Client: The target is a PilZ domain-containing protein from an unclassified Janthinobacterium.
Target sequence: MQSQFYCTSIQDYGNQRLAIVRGAVSAGAVFPGMTLCMGLGDQVDVTFPISAVLDAGELLLDCDDQEGVDMLLAFAVAHEYLAIQA
Starting nanobody, numbered sequentially along the chain: QVQLVESGGGLVQTGDSLRLSCAASGRTFSRSYGGWFRQAPGKERELVAAISPMGTVGYYADFAKGRFTISRDNAKNMLYLRMSSLKPEDTAVYYCAARDGQVHIGPPELFAYWGQGTQVTVSS

The two are predicted to dock like this:
Amino acid sequence: MQSQFYCTSIQDYGNQRLAIVRGAVSAGAVFPGMTLCMGLGDQVDVTFPISAVLDAGELLLDCDDQEGVDMLLAFAVAHEYLAIQA
Amino acid sequence: QVQLVESGGGLVQTGDSLRLSCAASGRTFSRSYGGWFRQAPGKERELVAAISPMGTVGYYADFAKGRFTISRDNAKNMLYLRMSSLKPEDTAVYYCAARDGQVHIGPPELFAYWGQGTQVTVSS
Repeated sequence: MQSQFYCTSIQDYGNQRLAIVRGAVSAGAVFPGMTLCMGLGDQVDVTFPISAVLDAGELLLDCDDQEGVDMLLAFAVAHEYLAIQA
Repeated sequence: QVQLVESGGGLVQTGDSLRLSCAASGRTFSRSYGGWFRQAPGKERELVAAISPMGTVGYYADFAKGRFTISRDNAKNMLYLRMSSLKPEDTAVYYCAARDGQVHIGPPELFAYWGQGTQVTVSS
């Protein structure tokens, strides 16, 4: 099952591991344990596990460490549709 | 120093699945990015997938997306590549690799340690 999430902003959670992706589910359904996928350009995709879906529909992503958080913030583009996989 | 040994390659048919394993030795493997690269005859070595030190963030080449999954088990010092829906184009020698230290994802030159490779052949 393929889901989409329209991203409006991304925020460093502040614990050197997690990030918050704000926006809304635009297709399908999203649950913890699914993965958010995005392109980095140059024919490489990156996947982040969703550790929680918060009350406002925000996604809490596990980025492994601060390098993962920084990479997400550098390459993610607000106002884009992001693919979510089971 | 990290030593890497791949296993699990072989001859399979189009549409088959195969899991490659990489046994790592060395105490720093759990602090390194792990990666799988492949090289077909006459072609340059190319990234297949890479994985963060804790195993949560995965990086995939476009040709691998949706078909291949990288994972790791740091308790066993293992790196894995599960390949499904294999195609003849996937025929190559597959290499396990590791990056040492604080690095960003980049070209193969940034990986410090390499296995000897395992052959995967996909017949039509």
Every verdict on binding here is a prediction drawn from how a modelled interface rates; neither the structures nor the outcomes have been measured.

Client: Take the first design, which pairs two substitutions: G58L in CDR2 and G106K in CDR3. Is the binder predicted to bind better or worse after G58L and G106K?

Consultant: Better, and by a large predicted margin, so both carry forward. Gly58 pairs backbone to backbone with the target's Thr47, and Leu58 keeps that pairing. Gly106 has no steady contact with the target, whereas Lys106 lies against the target's Asp42, where opposite charges plausibly help. Elsewhere, the binder's Tyr33 gains a hydrogen bond to Asp65 and its Leu47 now packs against Val44. The two changes arrive together, so neither can claim the gain alone.

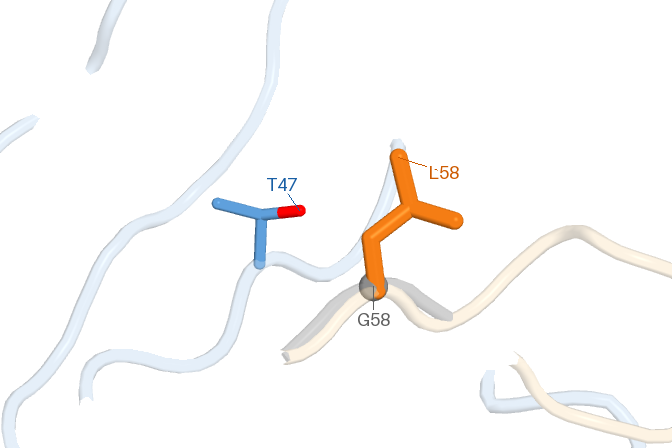
Close-up of G58L, with the old side chain in gray, the new one in orange and the target's Thr47 in blue. Here and below, any dashes link polar atoms that lie close in one sampled model; some don't hold up in repeat predictions, and the text doesn't count them.

Client: Next is T56V, also in CDR2. It swaps a small polar side chain for a nonpolar one of similar size. Is the T56V variant worth synthesizing if my goal is tighter predicted binding?

Consultant: No, it probably binds much worse, and the best design so far stands. Thr56 packs against the target's Pro49 and Asp62 and hydrogen-bonds to Asp64. With valine, the model no longer settles on a trustworthy placement, so no new contacts can be read. The likely reason is polarity: valine's side chain can't form the hydrogen bond that threonine offers Asp64.

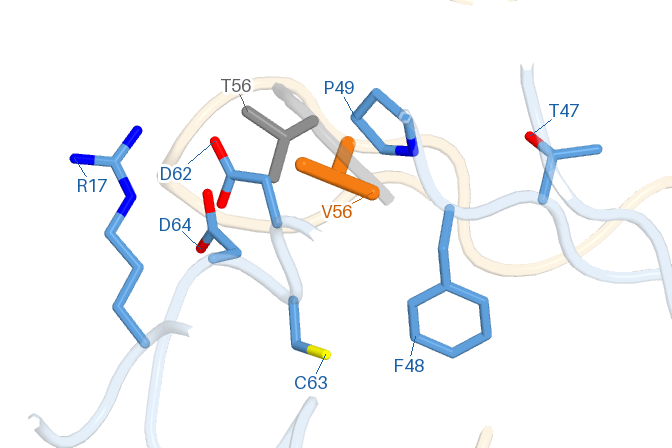
Close-up of T56V laid onto the earlier design's pose, with target residues including Pro49, Asp62 and Asp64.

Client: I'm planning to introduce S52M, putting a long, nonpolar side chain in place of a small polar one in CDR2. What happens to predicted binding?

Consultant: Predicted binding decreases sharply, so Ser52 stays. That serine sits against the target's Asp64 and hydrogen-bonds to it. The methionine variant gives no dependable pose. Methionine is both bulkier and unable to replace the serine's hydrogen bond, and either property could be to blame.

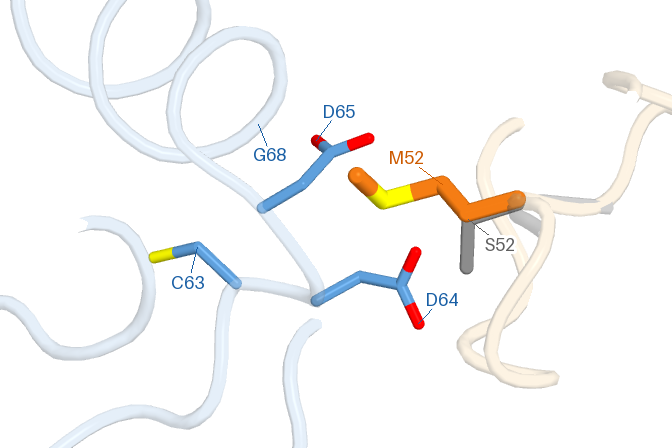
Close-up of S52M laid onto the earlier design's pose, with the target's Cys63, Asp64, Asp65 and Gly68.

Client: Now M54R, which brings a positive charge to CDR2. Is this binder improved by M54R?

Consultant: It appears so; the predicted gain is plain, and Arg54 joins the best design so far. Met54 packs on the target's Asp64 and bonds to it through its own backbone. Arg54 keeps both contacts and adds a side-chain hydrogen bond to Asp64's backbone. It also lies against the target's Arg17, a like-charged neighbor. The attraction to negative Asp64 probably outweighs that repulsion.

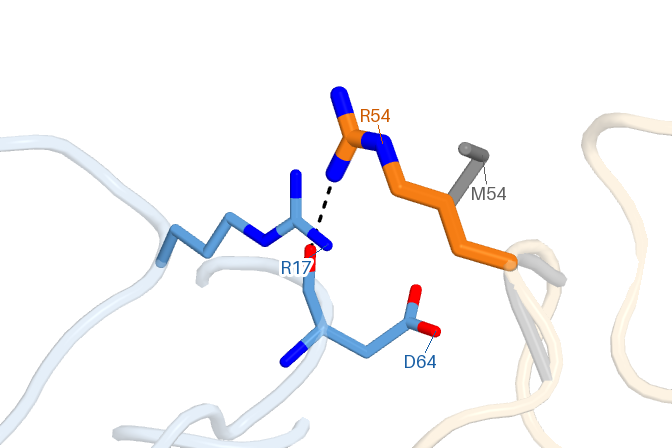
Close-up of M54R, with the target's Arg17 and Asp64.

Client: Consider Y59S, which trades a large aromatic side chain in CDR2 for a very small polar one. Categorise Y59S: affinity-enhancing, affinity-reducing, or affinity-neutral.

Consultant: Affinity-neutral, by prediction, so it isn't carried forward. Tyr59 packs against the target's Leu40, Val46 and Met71. Ser59 makes only slight contact with Leu40, Val44, Asp45 and Val46. That loss of packing would suggest weaker predicted binding, so the contacts don't explain why the prediction holds steady.

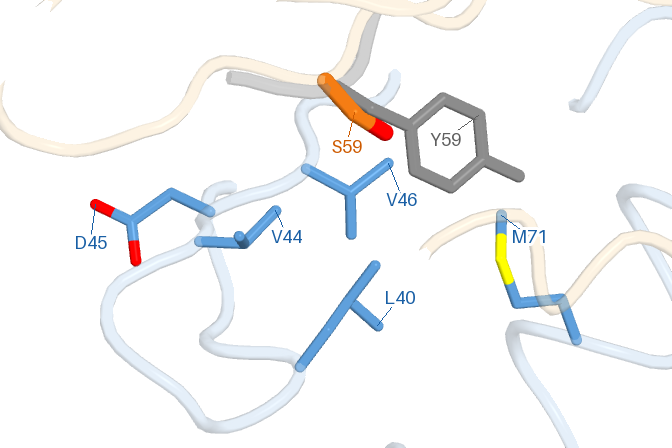
Close-up of Y59S, with the target's Leu40, Val44, Asp45, Val46 and Met71.

Client: Back to position 52 with S52N, which keeps a polar side chain but makes it larger. How would predicted binding to the target shift if the binder took on S52N?

Consultant: It would likely weaken, and by a lot, so serine remains. Ser52 packs on the target's Asp64 and hydrogen-bonds to it; with asparagine, the modelled placement can't be relied on. Asparagine can also hydrogen-bond, so losing polarity can't be the whole story. Its extra size is a more plausible cause, and methionine shares that feature.

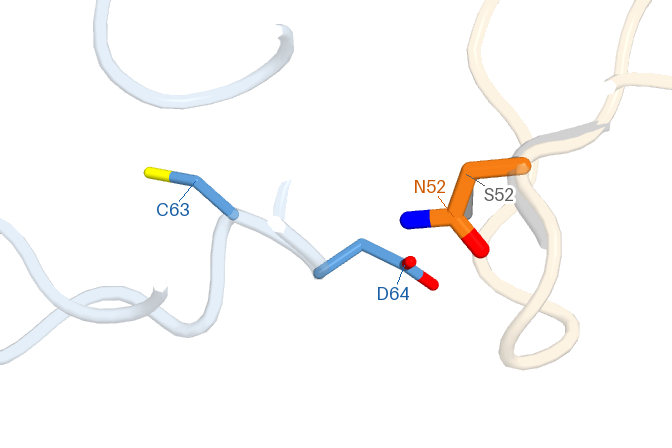
Close-up of S52N laid onto the earlier design's pose, with the target's Cys63 and Asp64.

Client: V57I adds a single carbon to a nonpolar CDR2 side chain. Is the binder predicted to bind better or worse after V57I?

Consultant: Much worse, apparently, and Val57 is retained. The valine packs against the target's Phe48 and Cys63. The isoleucine version yields no pose firm enough to show what replaces those contacts. Since the two side chains are so alike in character, the added bulk is the likeliest culprit, which hints at a close fit here.

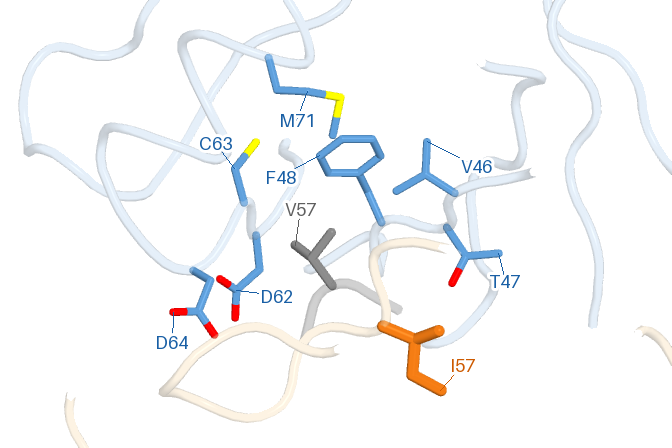
Close-up of V57I laid onto the earlier design's pose, with target residues including Phe48, Cys63 and Asp64.

Client: The next design combines Y33D in CDR1 with L58Y in CDR2. Is the Y33D and L58Y variant worth synthesizing if my goal is tighter predicted binding?

Consultant: No, it probably binds far worse, and neither substitution is kept. Tyr33 hydrogen-bonds to the target's Asp65 and packs on Glu67, while Leu58 pairs through its backbone with Thr47. Neither replacement can be placed with confidence. Asp33 would bring a negative charge towards two acidic target residues, a likely source of repulsion, but the design can't separate that from the effect of Tyr58.

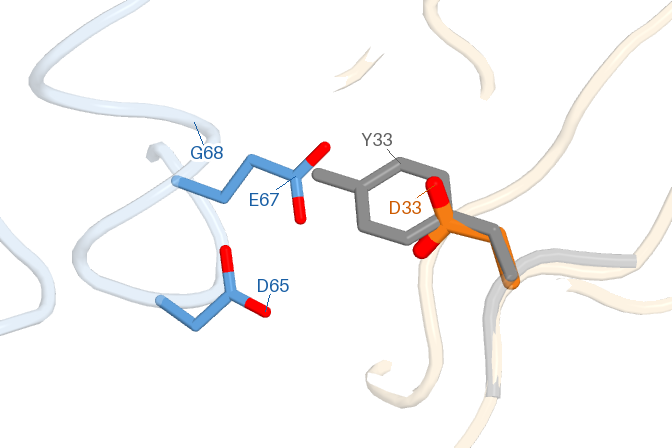
Close-up of Y33D laid onto the earlier design's pose, with the target's Asp65, Glu67 and Gly68.

Client: I'm planning to introduce P107R, replacing a rigid proline in CDR3 with a long, charged side chain. What happens to predicted binding?

Consultant: Predicted binding decreases greatly, so Pro107 stays. Neither Pro107 nor Arg107 has a steady contact with the target, so the contacts offer no explanation. Replacing proline could alter the loop's shape, but that is only a possibility.

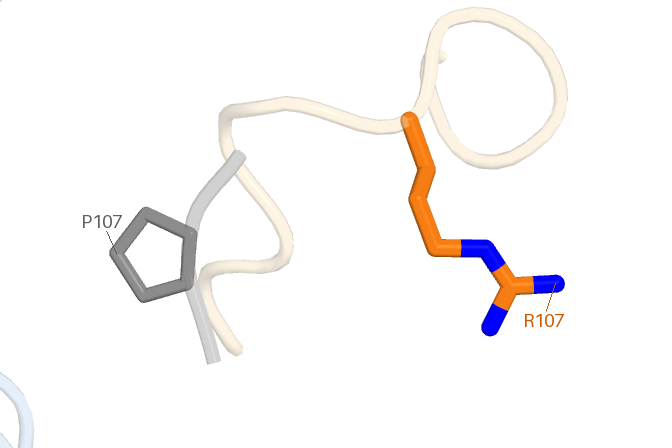
Close-up of P107R with the old binder laid onto the new pose, where no target residue is close enough to be drawn.

Client: What about L58R, with a positive charge in place of CDR2's nonpolar leucine? Is this binder improved by L58R?

Consultant: It appears not; predicted binding worsens severely, and Leu58 is kept. Leu58 pairs backbone to backbone with the target's Thr47. Once arginine is there, the model offers no reliable arrangement. Arginine has a backbone too, so the problem probably lies in its long, charged side chain, which may suit this spot less well than a nonpolar one.

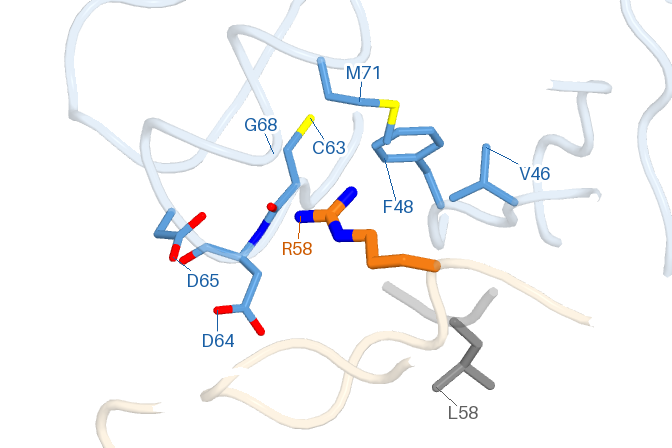
Close-up of L58R laid onto the earlier design's pose, with target residues including Val46, Phe48 and Met71.

Client: Another pair, both in CDR2: S52Y and P53K. Categorise S52Y with P53K: affinity-enhancing, affinity-reducing, or affinity-neutral.

Consultant: Affinity-reducing, strongly so by prediction; the best design so far is unchanged. Ser52 packs on and hydrogen-bonds to the target's Asp64, while Pro53 makes only light contact with Asp64 and Asp65. The new pair leaves no settled pose. Lysine's charge might be expected to suit those acidic residues, but tyrosine is much bulkier than serine. Bulk at position 52 is a reasonable suspect, though the pairing leaves it unproven.

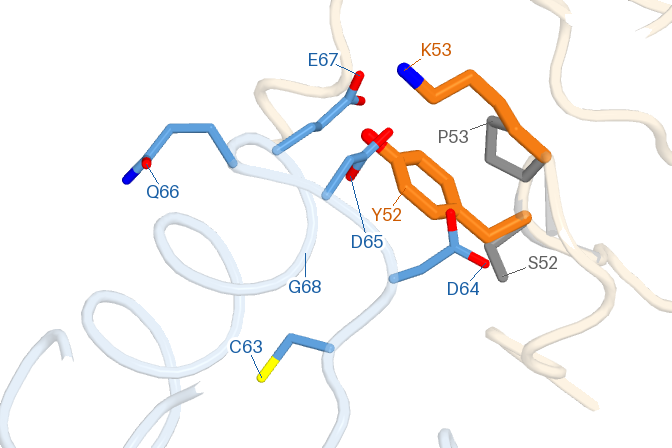
Close-up of S52Y and P53K laid onto the earlier design's pose, with target residues including Asp64, Asp65 and Glu67.

Client: Then P53Y by itself, placing a large aromatic side chain where CDR2 has proline. How would predicted binding to the target shift if the binder took on P53Y?

Consultant: It would likely weaken markedly, so Pro53 remains. The proline only grazes the target's Asp64 and Asp65, so few direct contacts are at stake. Tyr53 has no trustworthy modelled position. Its size may disturb the neighboring CDR2 contacts, but the missing pose prevents a firmer reading.

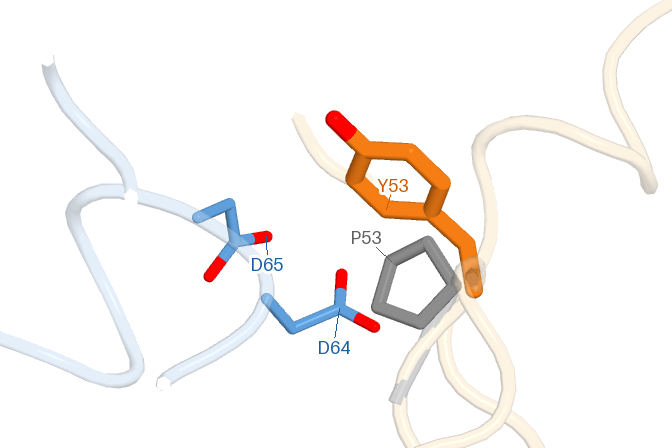
Close-up of P53Y laid onto the earlier design's pose, with the target's Asp64 and Asp65.

Client: Position 57 again, now with V57L, another larger nonpolar side chain. Is the binder predicted to bind better or worse after V57L?

Consultant: Worse, apparently, by a plain margin, so valine stays. Leu57 still packs against the target's Phe48 and Cys63, as Val57 does. Nearby, the binder's Thr56 gains packing on Asp64, but Gly55 loses its backbone hydrogen bond to that same residue. The larger side chain may be shifting the loop slightly, at the expense of that bond.

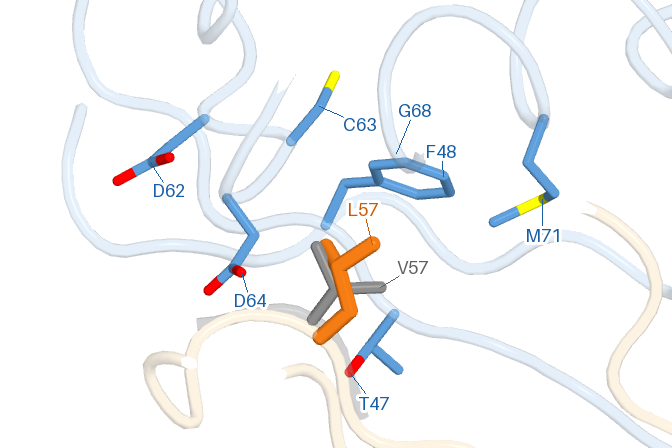
Close-up of V57L, with target residues including Phe48, Cys63 and Asp64.

Client: Y33F keeps the aromatic ring in CDR1 but removes its hydroxyl group. Is the Y33F variant worth synthesizing if my goal is tighter predicted binding?

Consultant: No, it probably binds far worse, and Tyr33 is retained. The tyrosine hydrogen-bonds to the target's Asp65 and packs on Glu67. Phenylalanine could still pack, yet its variant has no confidently modelled pose. The missing hydroxyl is the only chemical difference, so losing the bond to Asp65 is the natural inference.

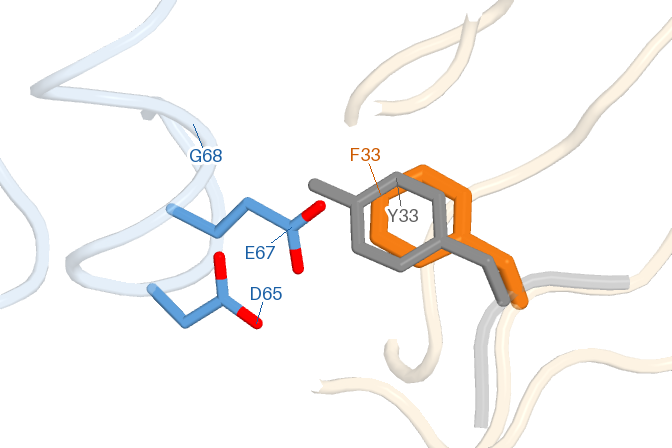
Close-up of Y33F, with the target's Asp65, Glu67 and Gly68.

Client: I'm planning to introduce Y59L, exchanging CDR2's aromatic side chain for a smaller, fully nonpolar one. What happens to predicted binding?

Consultant: Predicted binding increases by a plain margin, and Leu59 joins the best design so far. Tyr59 packs against the target's Leu40, Val46 and Met71. Leu59 keeps Leu40 and Val46, and exchanges Met71 for Val44. A nonpolar side chain probably suits this greasy patch well.

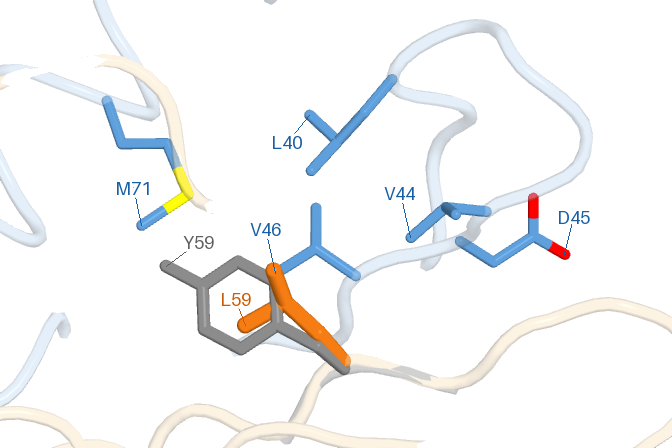
Close-up of Y59L, with the target's Leu40, Val44, Asp45, Val46 and Met71.

Client: Y33Q gives CDR1 a polar side chain without a ring. Is this binder improved by Y33Q?

Consultant: It appears not; predicted binding worsens drastically, so tyrosine stays. In the best design so far, Tyr33 packs on the target's Glu67 and Met71. Gln33 has no steady contact with the target, and the binder's Thr56 also loses its hydrogen bond to Asp62. Glutamine is polar but lacks the broad aromatic surface, which probably accounts for the lost packing.

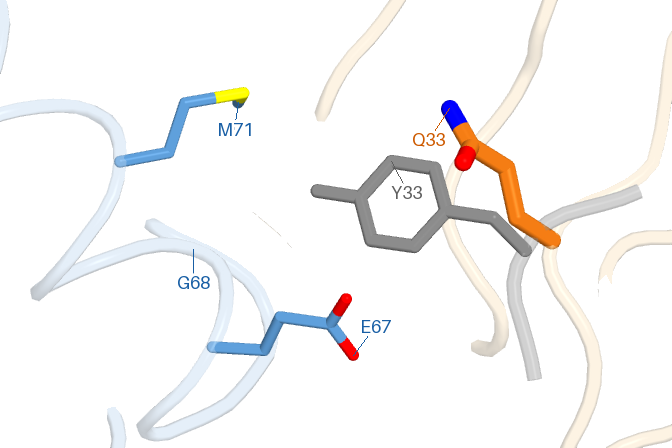
Close-up of Y33Q, with the target's Glu67, Gly68 and Met71.

Client: Now L59F in CDR2 together with G101R in CDR3. Categorise L59F with G101R: affinity-enhancing, affinity-reducing, or affinity-neutral.

Consultant: Affinity-neutral, by prediction, so neither is adopted. Leu59 packs on the target's Leu40, Val44 and Val46; Phe59 packs on Leu40, Val46 and Met71. Gly101 has no steady contact, while Arg101 forms a salt bridge with Asp65, and the binder's Tyr33 regains a hydrogen bond there. Those additions look favorable, yet the prediction doesn't move, and the contacts don't show why.

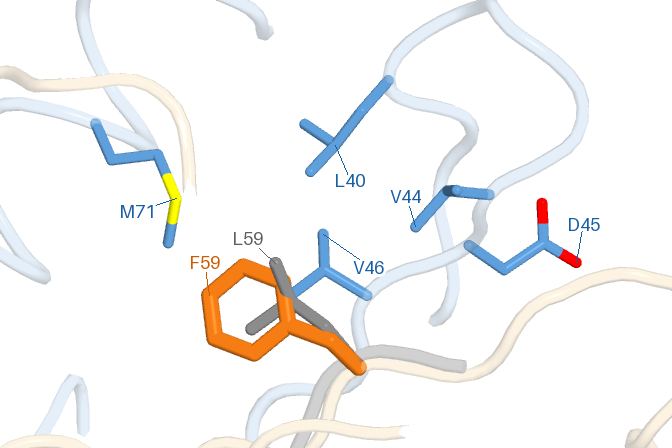
Close-up of L59F, with the target's Leu40, Val44, Asp45, Val46 and Met71.

Client: Which design is the best overall, then?

Consultant: The one carrying G58L, G106K, M54R and Y59L, predicted to bind far better than the starting nanobody.
Best design's sequence: QVQLVESGGGLVQTGDSLRLSCAASGRTFSRSYGGWFRQAPGKERELVAAISPRGTVLLYADFAKGRFTISRDNAKNMLYLRMSSLKPEDTAVYYCAARDGQVHIKPPELFAYWGQGTQVTVSS

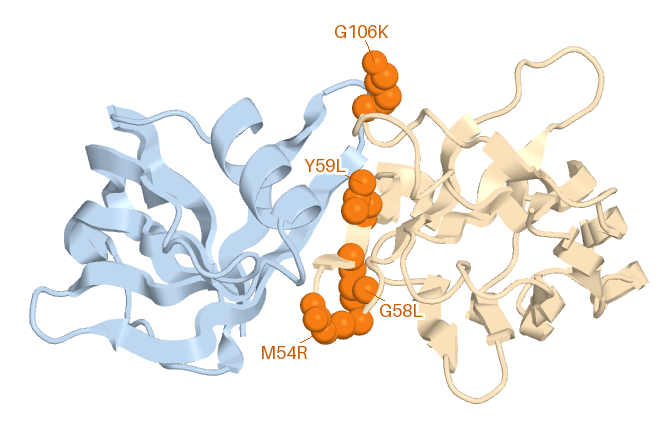
The whole final complex, with the target in pale blue, the binder in pale orange and the side chains that differ from the start as orange spheres.

Client: What does this target want from a binder?

Consultant: The predictions favor a CDR2 that fits closely and matches the target's chemistry. Ser52 and Thr56 both hydrogen-bond to Asp64. Position 52 seems to need a small polar side chain, since every larger one tried fares far worse, though tyrosine was tested only alongside P53K. At 56, keep threonine's hydrogen-bonding ability; valine loses it. Position 54 favors arginine, which in the final model also forms a salt bridge with Asp64.

Valine is the best choice tried at 57, against Phe48 and Cys63; even slightly larger nonpolar side chains are predicted to hurt. Position 59 faces Leu40, Val44 and Val46 and favors leucine, but it is tolerant: serine in place of tyrosine changes little. Leucine at 58 keeps the backbone pairing with Thr47, and arginine there looks harmful. Its own benefit is unproven, because it arrived with G106K. Lys106's contact with Asp42 isn't among those of the final model, so its share is uncertain too.

In CDR1, keep Tyr33. It combines a ring that packs on Glu67 with a hydroxyl that can reach Asp65, and no replacement tried holds up, though aspartate was tested only alongside L58Y. Keep Pro53 and Pro107 as well, though their contacts explain little. The framework's backbone pairing with Gln43 and Asp45, and Lys65's salt bridge with Asp45, persist in the final model but weren't tested by substitution.

Overall, the predictions favor positive charge where it can meet Asp64, and small, well-fitted side chains around it. They advise against bulk at 52, 53 or 57. Extra salt bridges aren't a guaranteed gain, as the neutral design with Arg101 shows.